The starting design is a nanobody that sits against loops and helices of an SRPBCC family protein from Rhodococcus zopfii, using all three of its CDR loops.

Target sequence: MASVTREITIAADADRAWQVLGDFTDGPVRMAPGFVLDSVLSEPGVRTVTFADGTVLREREITVDGRGRRLVYAIVGGTAPPEHDNASIQVSPLTDGRCTVTWTHDVLPAEFAPAWGRNMELVLDLFQKTLEGAQGIST

Starting nanobody: QVQLQESGGGLVQAGGSLRLSCAVSGITISNSILYWYRQAPGKQRELVAIILSEDVKLYADSAKGRFTISRDNTKNTVYLQMDNLKPEDTAVYYCNAESRGKDYWGQGTQVTVSS

Numbering runs sequentially along each chain rather than following an antibody scheme. The nanobody's CDR1 and CDR2 cover target Gly34 and Phe35, and CDR2 also reaches the helical target residues Leu122, Leu126 and Lys129. The CDR3 backbone hydrogen-bonds to target Asp53 and Thr55, while binder Tyr35, Tyr37, Asn96, Glu98 and Asp103 surround target Arg118.

Every structure and binding effect here is a computed estimate, plausible but not measured.

## Round 1

What does Ser32Ile do?

Prediction: Computed binding goes down sharply. Binder Ser32, in CDR1, only grazes target Ala52 and Asp53. With isoleucine the nanobody cannot be placed reliably, a loss those light contacts do not explain.

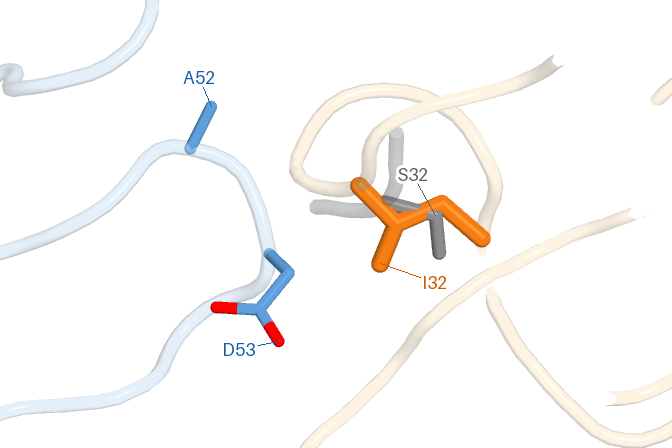
Ser32Ile overlaid on the earlier pose near target Ala52 and Asp53, with the old side chain gray, the new one orange and target residues blue. Each close-up shows one of several predicted models, with close polar atoms joined by dashes; the discussion ignores those that don't recur across predictions.

## Round 2

How does Leu52Lys + Asn96Gly + Ser99His fare?

Prediction: It is expected to reduce affinity greatly. Beforehand, binder Leu52 rests on target Gly34 and Phe35, Asn96 hydrogen-bonds to target Arg118, and Ser99 brushes target Asp53. No dependable pose emerges. Lysine may suit the nonpolar patch poorly, but no edit is isolated.

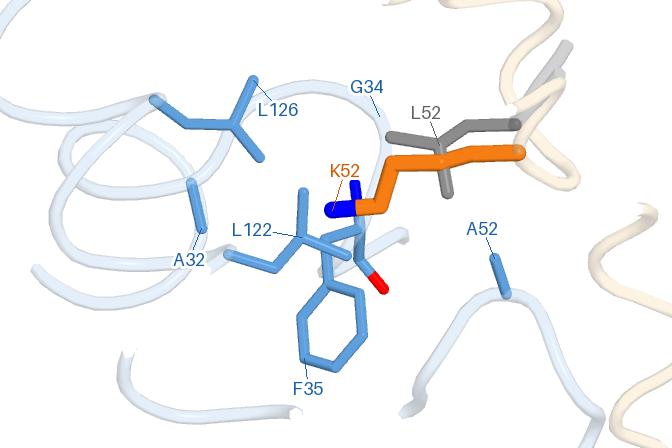
Leu52Lys overlaid on the earlier pose, near target Gly34 and Phe35.

## Round 3

What follows from Ser32Arg + Leu52Glu + Glu98Gly?

Prediction: Predicted affinity decreases steeply, and the pose is uncertain. A charge again replaces binder Leu52, and CDR3 gives up Glu98's salt bridge to target Arg118. Either change, or the bulky arginine, could contribute.

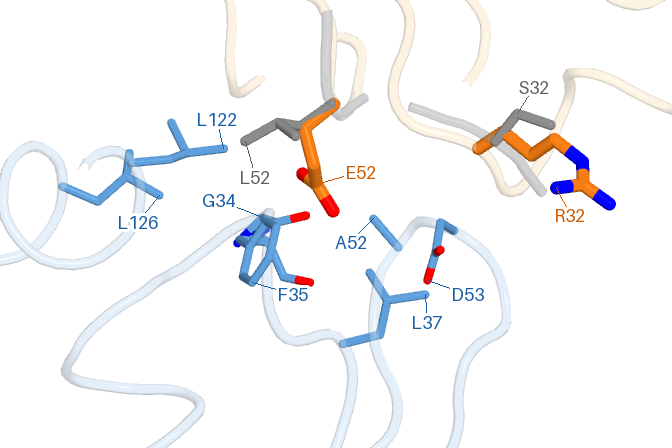
Leu52Glu + Ser32Arg overlaid on the earlier pose, near target Phe35, Ala52 and Asp53.

## Round 4

What about Asn31Ala + Leu58Arg + Glu98Trp?

Prediction: The set is predicted to destabilize the complex severely, leaving no trustworthy pose. Binder Asn31 hardly meets the target, but Leu58 lies against target Leu126 and Lys129, where arginine might be repelled. Tryptophan also cannot keep the salt bridge to target Arg118.

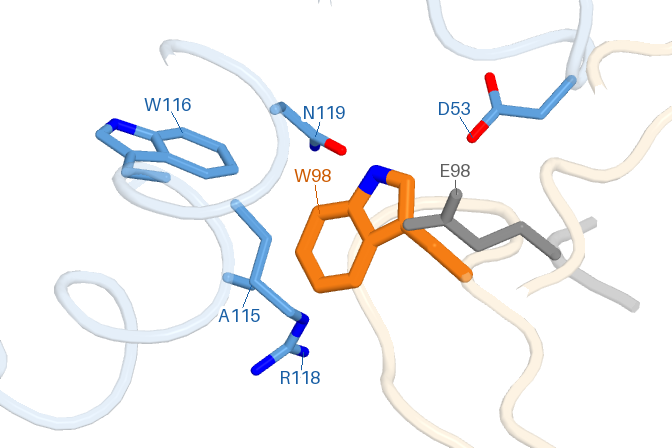
Glu98Trp with target Asp53, Trp116 and Arg118.

## Round 5

What happens with Ser53Gly?

Prediction: This edit is expected to enhance affinity. Binder Ser53, in CDR2, has no lasting contact, whereas glycine forms a backbone-to-backbone hydrogen bond with target Gly34. Neighboring binder Leu52 also gains packing against target Leu126. Glycine's flexibility probably lets the loop settle closer. The edit is carried forward.

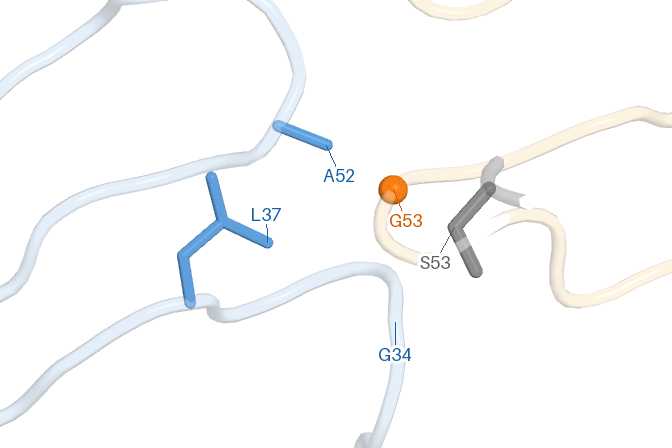
Ser53Gly with target Gly34, Leu37 and Ala52.

## Round 6

How does Leu58Arg + Glu98Leu + Arg100Lys compare with the best design so far?

Prediction: It is predicted to diminish binding greatly. Before the edits, binder Glu98 touches target Asp53 and hydrogen-bonds to target Asn119, while Arg100 binds target Asp53 through its backbone. The new contacts are uncertain, though arginine near target Leu126 and Lys129 is again a suspect.

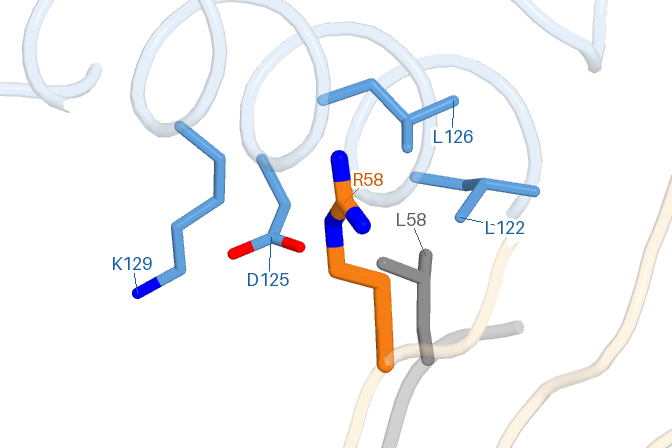
Leu58Arg with target Leu122, Asp125, Leu126 and Lys129.

## Round 7

What does Gly101Gln do?

Prediction: Computed binding goes up. This CDR3 position keeps its backbone hydrogen bonds to target Asp53 and Thr55. Glutamine, long and polar at its tip, adds packing against target Thr55 and a hydrogen bond to the backbone of target Ala80. Binder Tyr37 also regains its bond to target Arg118. The edit stays.

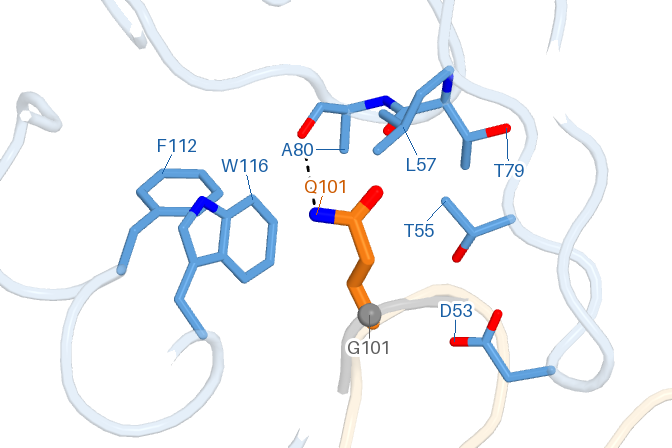
Gly101Gln with target Asp53, Thr55 and Ala80.

## Round 8

What is the effect of Leu58Gly?

Prediction: Predicted affinity decreases sharply. Glycine removes the CDR2 side chain that rests on target Leu126 and Lys129, and no reliable pose remains. This single edit suggests that packing against the helix is an important anchor.

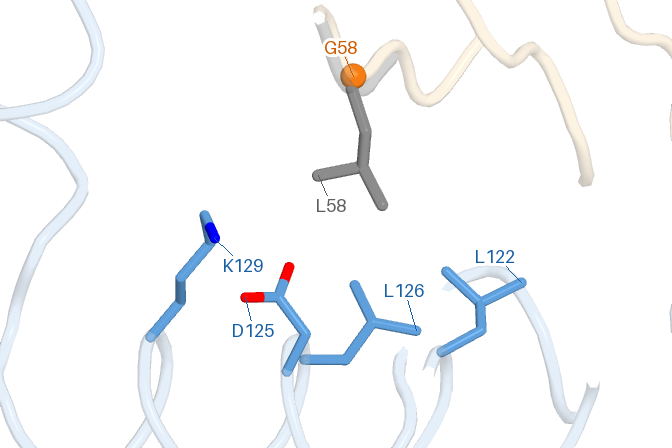
Leu58Gly overlaid on the earlier pose, near target Leu126 and Lys129.

## Round 9

How does Asn31Lys + Ile50Val + Arg100Leu fare?

Prediction: The trio is predicted to stabilize the complex. Binder position 31 still only skims the target, and Val50 meets target Leu122 as isoleucine does. Leu100 keeps the backbone bonds to target Asp53 and adds packing against target Gly54. Elsewhere, binder Leu52 recovers contact with target Phe35, and Glu98 its salt bridge to target Arg118. All three edits are kept, with none individually credited.

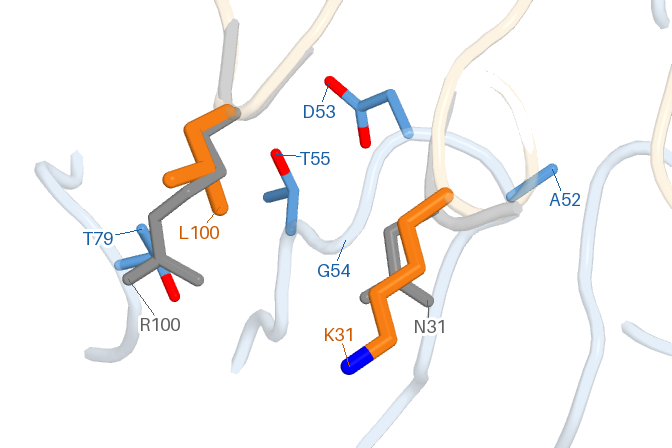
Arg100Leu + Asn31Lys with target Ala52, Asp53 and Gly54.

## Round 10

What does Glu98Leu do alone?

Prediction: Computed binding goes far down. Binder Glu98, despite the like charge of nearby target Asp53, pairs with target Arg118 and hydrogen-bonds to target Asn119. Leucine can do neither and scarcely reaches them. Binder Tyr35 loses its packing against target Arg118, and binder Gly53 and Leu100 lose their backbone-to-backbone bonds, suggesting a wider loosening.

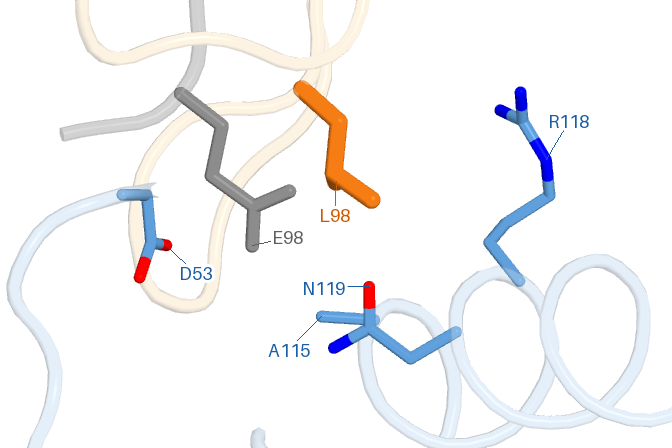
Glu98Leu with target Asp53, Arg118 and Asn119.

## Round 11

What follows from Ile33His + Tyr35Gln + Val56Leu + Asp103Gln?

Prediction: These edits are expected to reduce affinity severely, and the nanobody has no clear placement. Beforehand, binder Ile33 contacts target Phe35, Ala52 and Asp53, Val56 touches target Gly34, and Tyr35 and Asp103 hold target Arg118. More polar CDR1 side chains and a lost salt bridge are plausible causes.

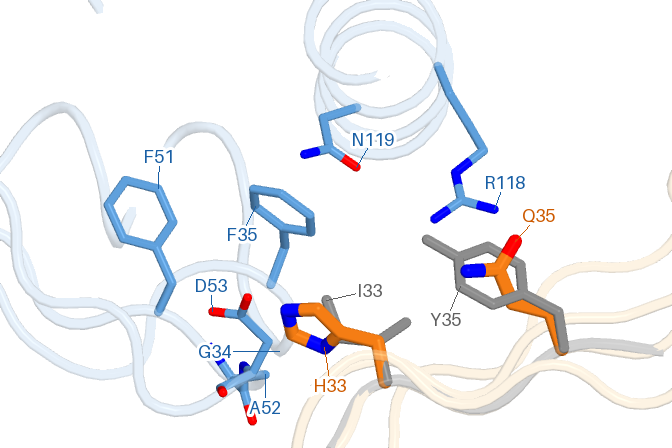
Ile33His + Tyr35Gln overlaid on the earlier pose, near target Phe35, Asp53 and Arg118.

## Round 12

What about Val50Ile + Ser99Arg + Leu100Asn?

Prediction: The combination is predicted to diminish binding. Binder Ile50 still meets target Leu122, and Arg99 gains a hydrogen bond to the backbone of target Asp53. However, Asn100 lacks leucine's packing against target Gly54, and Gln101 loses its backbone bond to target Thr55. Those losses may outweigh the gain.

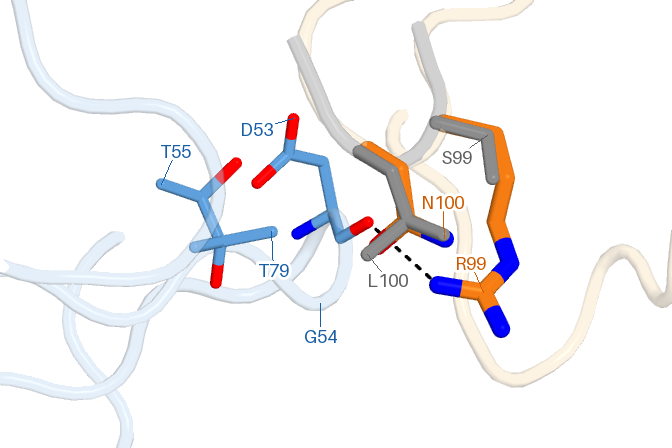
Leu100Asn + Ser99Arg with target Asp53, Gly54 and Thr55.

## Round 13

What happens with Tyr35Met + Lys57Thr + Glu98Leu + Ser99Arg?

Prediction: Predicted affinity increases. Binder Met35 takes over the packing against target Arg118, Leu98 rests on target Asp53, and Arg99 hydrogen-bonds to that aspartate's backbone. Glu98's polar contacts disappear, as do binder Lys57's contact with target Thr139 and Asn96's bond to target Arg118.

Set beside round 10, this shows that Glu98Leu depends on its company. Perhaps removing an acid while adding arginine suits the acidic target loop. All four edits enter the best design so far.

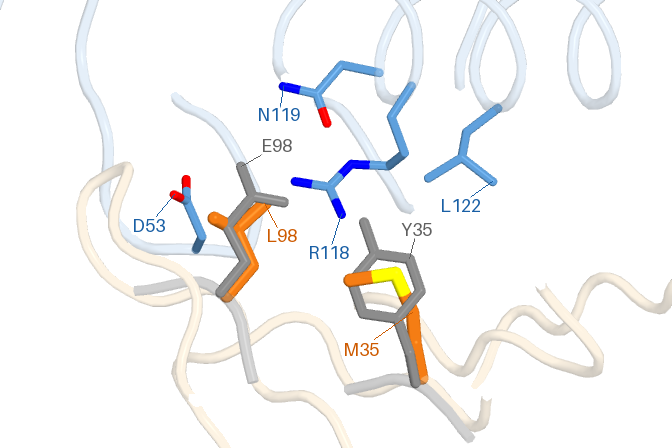
Glu98Leu + Tyr35Met with target Asp53, Arg118 and Leu122.

## Round 14

What does Ser32Ile do in this setting?

Prediction: It is predicted to destabilize the complex. Like serine, isoleucine only brushes target Ala52 and Asp53. Yet binder Arg99 loses its bond to target Asp53, and Gln101 trades bonds to target Thr55 and Ala80 for a bond to target Thr79 and packing against target Trp116. The extra bulk may shift CDR3 indirectly.

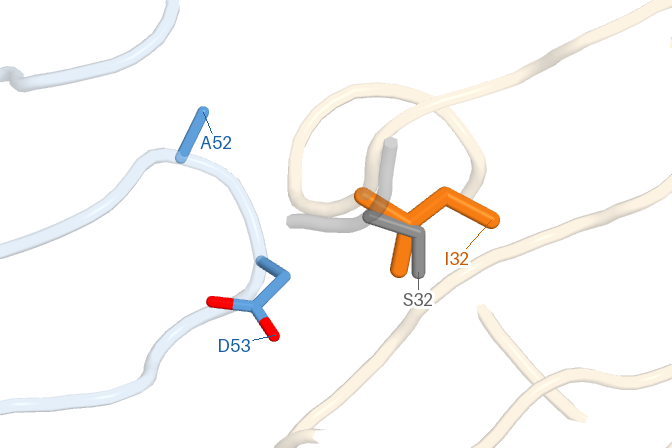
Ser32Ile with target Ala52 and Asp53.

## Round 15

What is the effect of Leu100Arg?

Prediction: Computed binding is about unchanged. Arginine preserves the backbone bonds to target Asp53 and the packing against target Gly54. An added hydrogen bond to that glycine's backbone brings no evident benefit, so leucine stays.

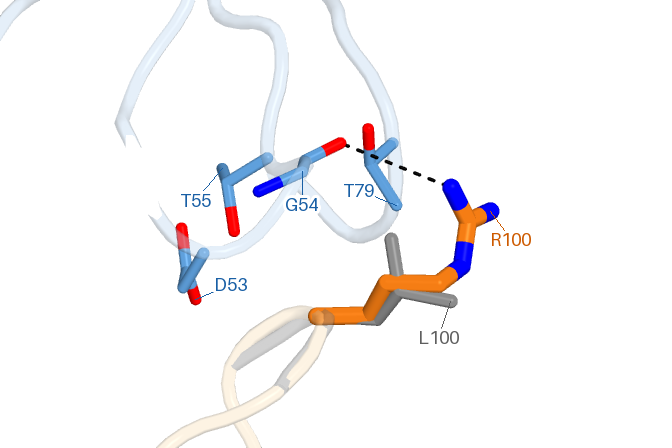
Leu100Arg with target Asp53, Gly54 and Thr55.

## Round 16

How does Leu100Lys fare?

Prediction: Predicted affinity holds roughly steady. Lysine keeps leucine's contacts with target Asp53 and Gly54, suggesting that the backbone and a stretch of hydrocarbon matter more here than charge. Leucine is retained.

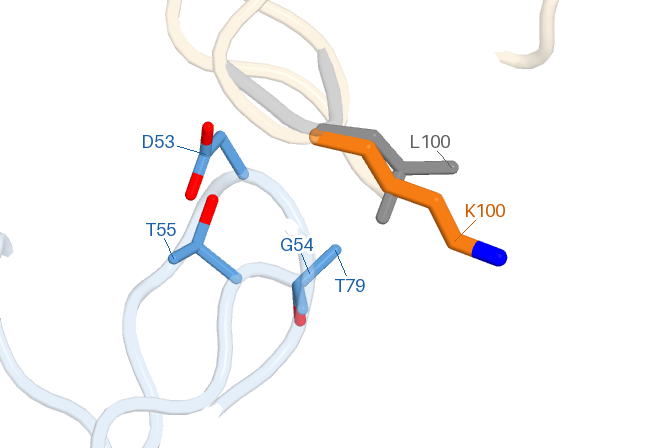
Leu100Lys with target Asp53, Gly54 and Thr55.

## What the target wants

The best design overall comes from round 13 and carries Asn31Lys + Tyr35Met + Ile50Val + Ser53Gly + Lys57Thr + Glu98Leu + Ser99Arg + Arg100Leu + Gly101Gln. Together, these edits are predicted to boost binding greatly over the start, with a confidently modelled interface.

Final nanobody: QVQLQESGGGLVQAGGSLRLSCAVSGITISKSILMWYRQAPGKQRELVAVILGEDVTLYADSAKGRFTISRDNTKNTVYLQMDNLKPEDTAVYYCNALRLQKDYWGQGTQVTVSS

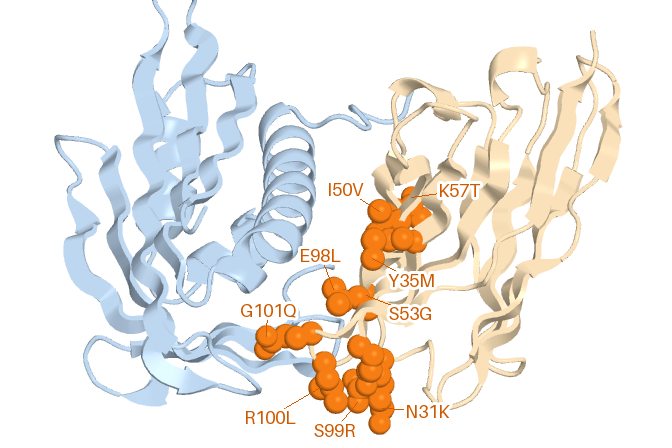
The whole final complex, with the target pale blue, the binder pale orange and side chains that differ from the start as orange spheres.

The predictions favor nonpolar binder side chains over target Gly34, Phe35, Leu122 and Leu126, supplied by Ile33, Leu52, Val56 and Leu58, of which only Leu58 is tested alone. They also favor glycine at binder position 53, bonded to the backbone of target Gly34.

Along target Asp53 to Thr55, they favor CDR3 backbone hydrogen bonds, with binder Gln101 reaching on to target Ala80. Leucine, arginine and lysine serve about equally at binder position 100. Target Arg118 is held by packing from binder Met35, a hydrogen bond from Tyr37 and a salt bridge from Asp103.

In the binder, the predictions argue against isoleucine at 32, glycine at 58 and, on evidence from combined edits only, charges at 52 or 58. Leucine at 98 is disfavored as a lone edit but favored as part of the set with Met35, Thr57 and Arg99.